# Reading an interface: a minibinder against a DUF3850 protein

The target is a DUF3850 domain-containing protein from an unclassified Caudoviricetes virus, possibly one domain of it: MLTLNIKEKYLLPILDGDKTFEIREKRDRNFHVGQYICLKHTASEVVNHKNVIINTMLIIKIKYITNYAQKPDYVVFSFDKVGDVMTELEEIKHD

The starting design is a 71-residue minibinder: MKIREIYGKSGSNDYELDAYAKTDKGIYKYEIIVFKVKNSLEARKIAIKAILEEFPGEIEKITIYQRKLKD

Structure prediction before any mutation:
Amino acid sequence: MLTLNIKEKYLLPILDGDKTFEIREKRDRNFHVGQYICLKHTASEVVNHKNVIINTMLIIKIKYITNYAQKPDYVVFSFDKVGDVMTELEEIKHD
Amino acid sequence: MKIREIYGKSGSNDYELDAYAKTDKGIYKYEIIVFKVKNSLEARKIAIKAILEEFPGEIEKITIYQRKLKD
Repeated sequence: MLTLNIKEKYLLPILDGDKTFEIREKRDRNFHVGQYICLKHTASEVVNHKNVIINTMLIIKIKYITNYAQKPDYVVFSFDKVGDVMTELEEIKHD
Repeated sequence: MKIREIYGKSGSNDYELDAYAKTDKGIYKYEIIVFKVKNSLEARKIAIKAILEEFPGEIEKITIYQRKLKD
């Protein structure tokens, strides 16, 4: 499953249900209808003087894709959300 | 498990969360309500911090879901 990193400000409207699409540079990736993608937001926090990594993940399924009126190598795709949004603490990192 | 209420200062939104902590003493479920925050990502972060600060043992993993409402 392809994982795409996403910044908080772009993920929040998706979680609210206001945003049901993404605009992405293809690069070496092949986006297609029916594809499952993990949208992943990663944050570093300090808790009890230790660095922890907090990941929030949402699985999406591409419904429609087009490159109409986009810059070269860019696509727009719409999607459905699959399952619940999950936030996960990775194991506490030891330095 | 006991419902835990936590108050933020950053906004006006409230979030009901289910948290699961995998620990050296087993798996614990926390039912948490976070009040007065900007968004669900902040609420989830606050919940994780609270569990880490309060659990007396070693925590291996915490997983947060939004509490599912009955239809």

The target site includes a helical patch (Glu8, Leu11, Leu12, Leu15), strand residues including Glu45, Val47 and Ile54, and a stretch from Asp84 to Glu91. The binder lays its helix across this surface and pairs its fourth strand with that stretch, backbone to backbone, through its own Ile62 and Ile64.

Every structure and binding outcome here is computed, and none is measured. Each variant makes substitutions in the running best, initially the starting design.

## 1. Positions 48 and 53

Problem: In the binder's helix, Ile48 packs against target Ile54, while Glu53 grazes target Val47 and Asn48. What follows from changing isoleucine 48 to valine and glutamate 53 to alanine?

Solution: The variant scores about level with the start, which remains the running best. Val48 keeps the Ile54 contact and adds target Leu89, while Ala53 skims target Asn48. The smaller side chains seem adequate.

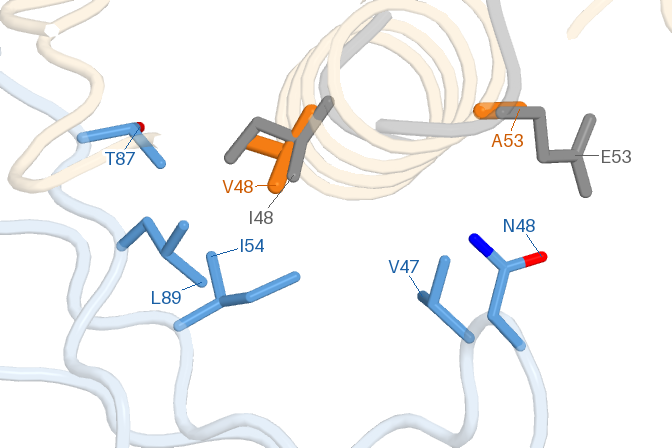
Isoleucine 48 to valine and glutamate 53 to alanine near target Val47, Asn48, Ile54 and Leu89, with old side chains gray, new ones orange and target residues blue. Each close-up shows one of several predicted models, with close polar atoms joined by dashes; the discussion ignores those that don't recur across predictions.

## 2. Positions 40 and 44

Problem: Binder Ser40 brushes target Leu15, and Arg44 packs and hydrogen-bonds with target Val85 and Thr87. How do serine 40 to lysine and arginine 44 to histidine fare?

Solution: This variant is expected to be a stronger binder and becomes the running best. Lys40 forms a salt bridge with target Asp84 and rests on Val85. His44 keeps the Thr87 hydrogen bond and lies along target Val85 to Thr87. The new charge pairing plausibly helps, although neither substitution is tested alone.

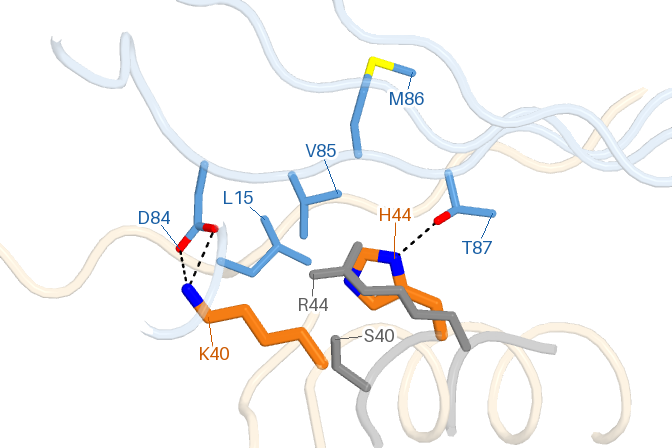
Serine 40 to lysine and arginine 44 to histidine beside target Asp84, Val85 and Thr87.

## 3. Positions 61 and 66

Problem: On the binder's pairing strand, Lys61 makes a salt bridge with target Glu88, and Gln66 rests on target Asp84. What do lysine 61 to tyrosine and glutamine 66 to histidine do?

Solution: The prediction hardly moves, and the running best stays. Tyr61 only grazes target Leu89, while His66 packs against Asp84 and Val85. The lost bridge may be dispensable, or the histidine may compensate.

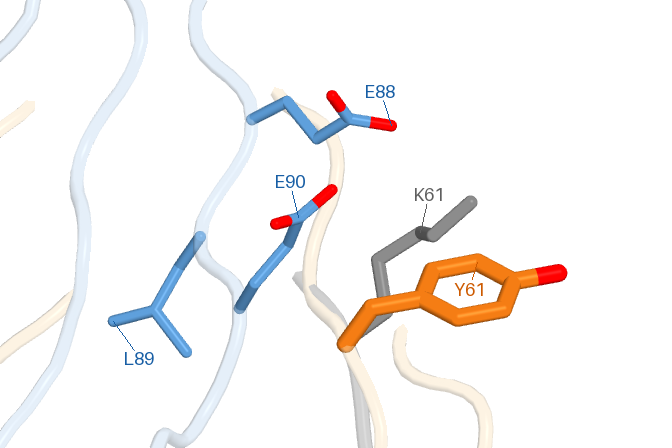
Lysine 61 to tyrosine near target Glu88, Leu89 and Glu90.

## 4. Positions 48 and 63

Problem: Binder Ile48 now sits against target Leu89, and Thr63 against target Met86. Do isoleucine 48 to methionine and threonine 63 to tyrosine change the prediction?

Solution: The variant roughly ties with the running best and is set aside. Met48 reaches target Ile54, Glu88 and Leu89. Tyr63 packs on Glu88, which loses its bridge to binder Lys61. Gains and losses may cancel.

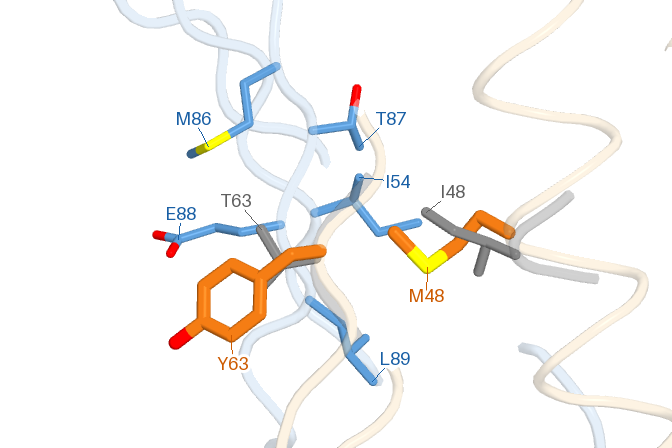
Isoleucine 48 to methionine and threonine 63 to tyrosine among target Ile54, Met86, Glu88 and Leu89.

## 5. Positions 59 and 65

Problem: Ile59, in a binder loop, skims target Glu91, and strand residue Tyr65 packs against target Met86. What comes of isoleucine 59 to lysine and tyrosine 65 to glutamine?

Solution: A much weaker binder is expected, so both are dropped. Lys59 finds no steady partner, and Gln65 only brushes target Val85 and Met86. Either polar replacement could cost hydrophobic packing, at the interface or within the binder.

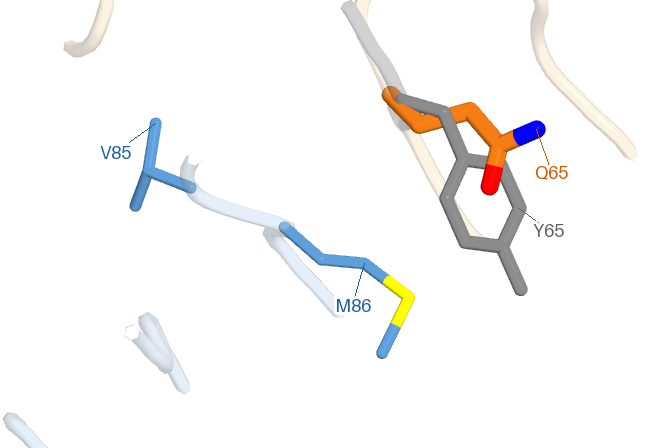
Tyrosine 65 to glutamine beside target Val85 and Met86.

## 6. Position 52

Problem: Leu52, in the binder's helix, leans on target Val47. How does leucine 52 to phenylalanine compare?

Solution: It scores about the same, leaving the running best in place. The ring touches target Val47, Asn48 and Leu89, but this wider contact brings no clear predicted gain.

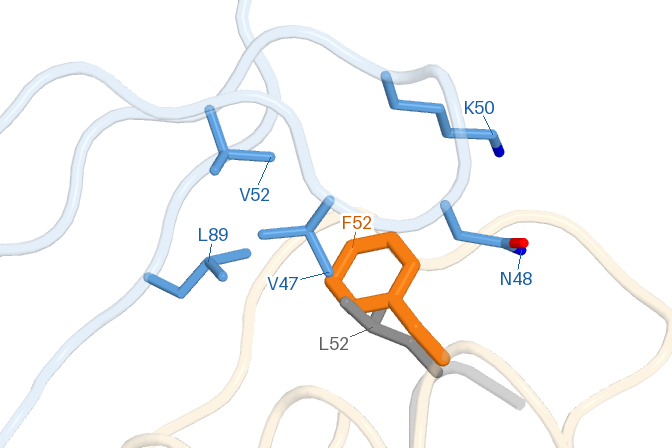
Leucine 52 to phenylalanine near target Val47, Asn48 and Leu89.

## 7. Positions 40 and 65

Problem: Binder Lys40 pairs with target Asp84 and packs on Val85, while Tyr65 lies against target Met86. What happens with lysine 40 to arginine and tyrosine 65 to histidine?

Solution: The variant scores below the running best and is discarded. Arg40 settles on target Leu15 without the Asp84 bridge, and binder Leu41 and His44 lose Val85. His65 still touches Met86. Keeping a charge evidently does not guarantee keeping its partner, though either substitution could cause the decline.

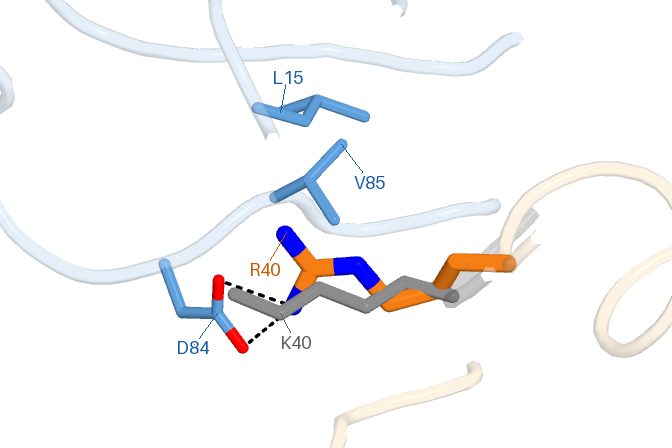
Lysine 40 to arginine with target Leu15, Asp84 and Val85.

## 8. Positions 63 and 64

Problem: Binder Thr63 packs against target Met86, and Ile64 meets target Thr87 through both backbone and side chain. How do threonine 63 to alanine and isoleucine 64 to asparagine perform?

Solution: They score far below the running best and are not kept. Asn64 retains the backbone hydrogen bond but not the packing, and Ala63 only grazes target Thr87 and Glu88. Beta-branched residues such as threonine and isoleucine favor strands, so removing both may destabilize the pairing.

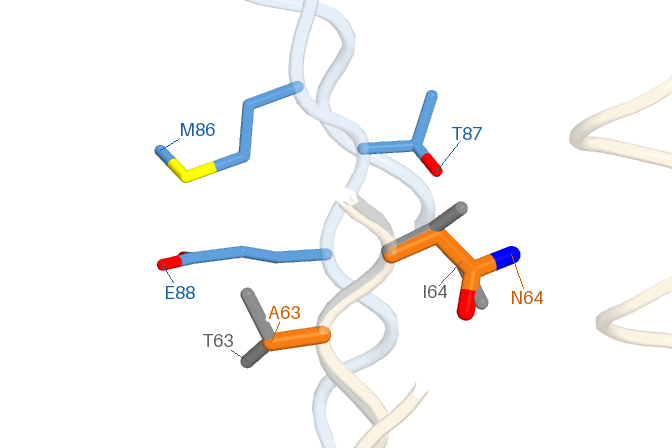
Threonine 63 to alanine and isoleucine 64 to asparagine opposite target Met86, Thr87 and Glu88.

## 9. Position 57

Problem: Gly57 lies in a binder loop, with no steady target contact. What is the effect of glycine 57 to asparagine?

Solution: Predicted binding is essentially unchanged, and glycine stays. Asn57 brushes target Lys50, which gains a hydrogen bond to the backbone of binder Pro56. These peripheral contacts seem to matter little.

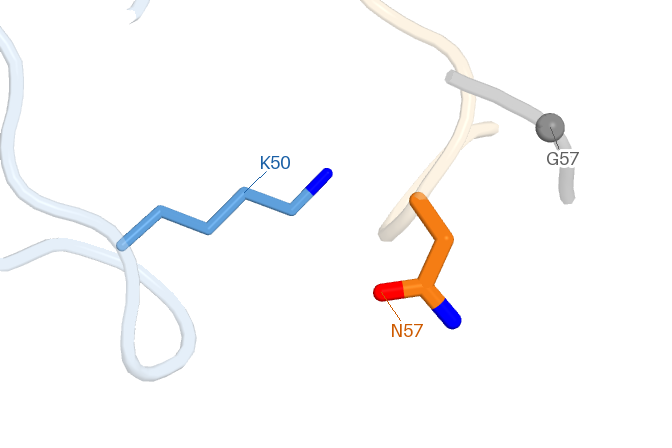
Glycine 57 to asparagine near target Lys50, with the old binder overlaid on the new pose.

## 10. Positions 61 and 66

Problem: Binder Lys61 bridges to target Glu88, and Gln66 packs against target Asp84. Where do lysine 61 to glutamate and glutamine 66 to glutamate leave the design?

Solution: It is expected to be a far weaker binder, and the running best stands. Glu61 sits near the like charge of Glu88, Glu66 skims Asp84, and binder Lys40 loses its Asp84 bridge. Since variant 3 tolerates losing Lys61, repulsion from this acidic stretch is a likelier cause than the missing lysine.

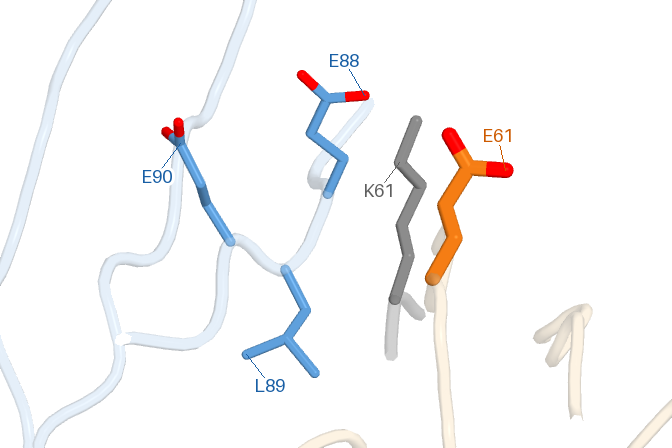
Lysine 61 to glutamate facing target Glu88, Leu89 and Glu90.

## 11. Positions 60 and 67

Problem: At either end of the binder's pairing strand, Glu60 grazes target Leu89, Glu90 and Glu91, and Arg67 has no steady partner. What do glutamate 60 to arginine and arginine 67 to serine bring?

Solution: The variant scores above the running best and replaces it. Ser67 hydrogen-bonds to target Asp84 through backbone and side chain. Arg60 remains peripheral, but binder Lys61 gains a bridge to Glu90, and Thr63 a hydrogen bond to target Glu88. Anchoring the strand's end, removing an acid near acids, or both could explain the gain.

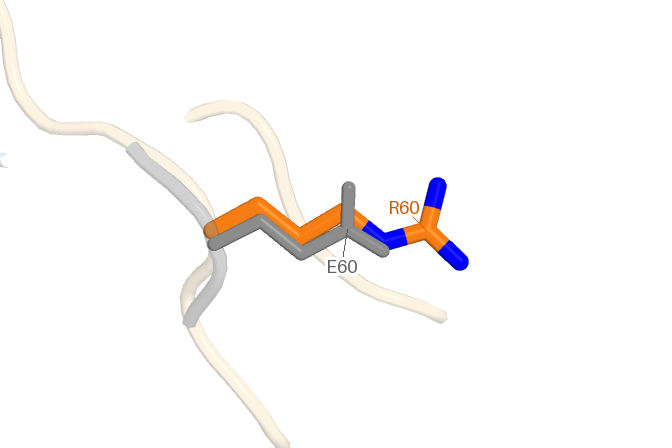
Glutamate 60 to arginine, with no target residue close enough to draw.

## 12. Position 39

Problem: Just before the binder's helix, Asn39 rests on target Leu12. How does asparagine 39 to valine fare?

Solution: A weaker binder is expected, so asparagine stays. Val39 makes no steady contact, and binder Leu41 loses target Glu8. Asparagine often caps the start of a helix, so it may help position this end.

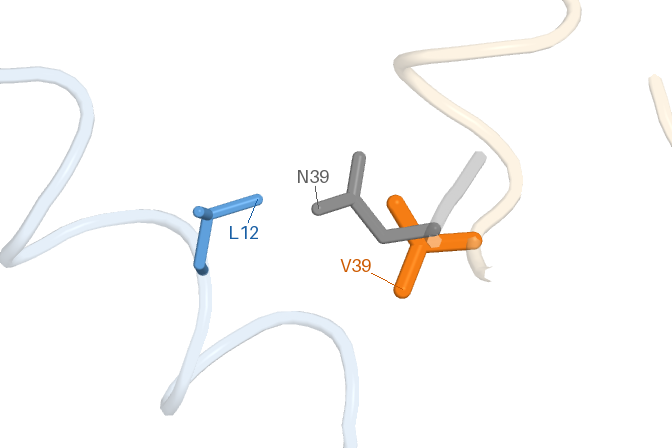
Asparagine 39 to valine near target Leu12.

## 13. Positions 41 and 66

Problem: Binder Leu41 nestles among target Glu8, Leu12, Leu15, Thr56 and Val85, while Gln66 now only skims target Asp84. What results from leucine 41 to threonine and glutamine 66 to asparagine?

Solution: The variant falls far below the running best and is dropped. Thr41 hydrogen-bonds to Glu8 but packs only against Leu12, and Asn66 remains marginal. The lost hydrophobic packing is the likely cause, although the pair is not separated.

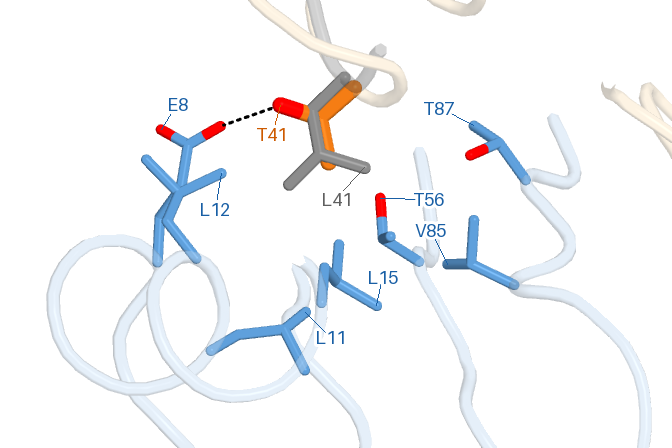
Leucine 41 to threonine amid target Glu8, Leu12, Leu15, Thr56 and Val85.

## 14. Position 52

Problem: Binder Leu52 still leans on target Val47. What does leucine 52 to phenylalanine do in the present running best?

Solution: This time it is expected to give a stronger binder, and it is carried forward. Phe52 spreads over target Val47, Lys50, Val52, Leu89 and Glu91. The same substitution is neutral in variant 6, so the intervening changes at 60 and 67 may allow the ring to seat better.

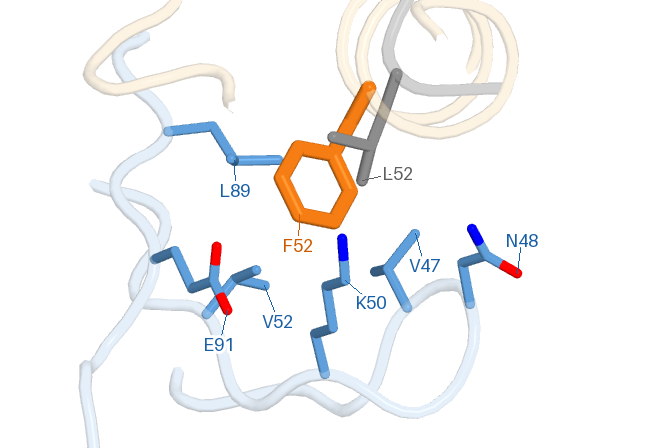
Leucine 52 to phenylalanine among target Val47, Lys50, Val52, Leu89 and Glu91.

## 15. Positions 63 and 65

Problem: Binder Thr63 packs and hydrogen-bonds with target Glu88, and Tyr65 now only brushes target Asp84 and Met86. How do threonine 63 to histidine and tyrosine 65 to arginine compare?

Solution: They score below the running best, which is retained. His63 preserves the Glu88 contacts and adds Met86, while Arg65 stays marginal. Binder Glu58 loses a bridge to target Lys93, but the contacts offer no clear explanation.

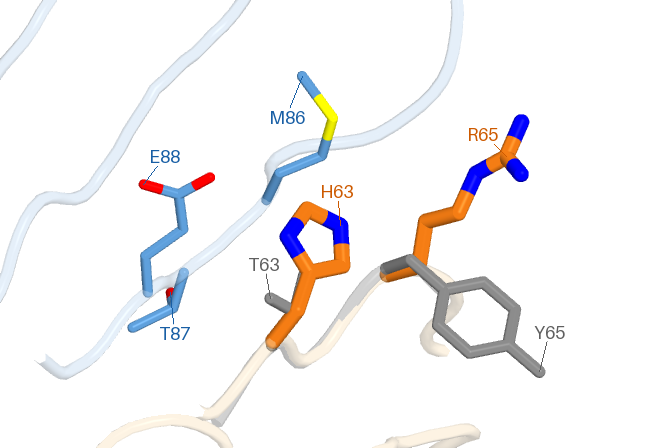
Threonine 63 to histidine and tyrosine 65 to arginine near target Met86, Thr87 and Glu88.

## 16. Positions 2 and 53

Problem: Lys2, on the binder's first strand, has no steady target contact, and Glu53 packs on target Val47. What follows from lysine 2 to arginine and glutamate 53 to alanine?

Solution: The variant scores on a par with the running best and is not adopted. Arg2 also lacks a partner, and Ala53 grazes target Val47 and Asn48. As in variant 1, Glu53 appears dispensable.

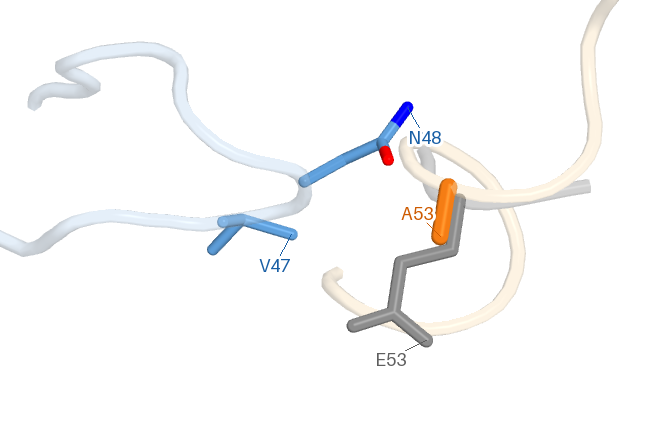
Glutamate 53 to alanine beside target Val47 and Asn48.

## 17. Position 65

Problem: Binder Tyr65 lightly touches target Asp84 and Met86. What does tyrosine 65 to isoleucine do on its own?

Solution: The variant is expected to be a weaker binder, and tyrosine stays. Ile65 grazes Met86, and the bridge from binder Glu58 to target Lys93 disappears. Every variant replacing Tyr65 scores lower, which its slight contacts do not explain. It may support the binder's own structure.

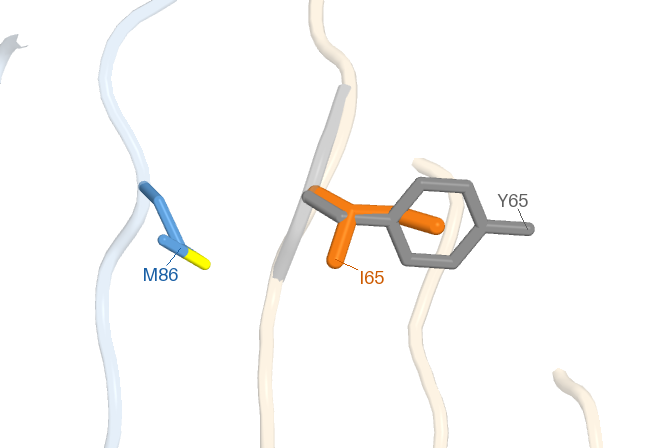
Tyrosine 65 to isoleucine next to target Met86.

## What this target wants

The overall best is variant 14: MKIREIYGKSGSNDYELDAYAKTDKGIYKYEIIVFKVKNKLEAHKIAIKAIFEEFPGEIRKITIYQSKLKD

It carries Lys40, His44, Phe52, Arg60 and Ser67. It scores far above the start, and its predicted interface is confident.

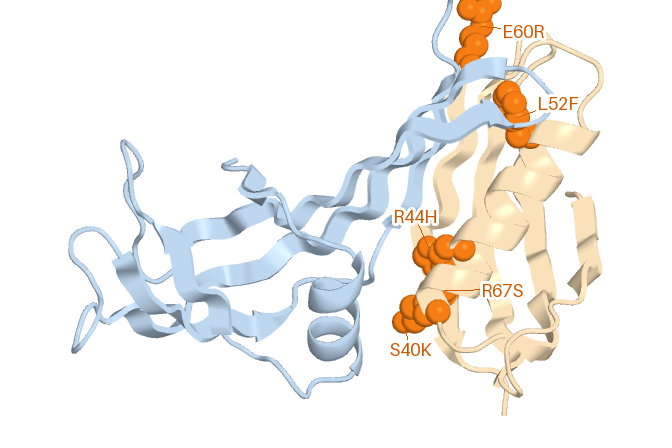
The final complex, with the target pale blue, the binder pale orange and side chains that differ from the start as orange spheres.

Along the binder's helix, the predictions favor Asn39 at the entrance and hydrophobic Leu41 against the target's leucine patch. Lys40 reaching target Asp84 and His44 hydrogen-bonding to Thr87 are favored as a pair. Position 48 accepts several hydrophobic side chains, while Phe52 between target Val47 and Leu89 helps in the design carrying Arg60 and Ser67.

Along the binder's strand, they favor backbone pairing through Ile62 and Ile64, tyrosine at 65, and Arg60 together with a Ser67 that bonds to target Asp84. They disfavor added acids facing the target's Asp84 to Glu91 stretch, replacement of Tyr65, and variants that put small polar residues at 41 or 64.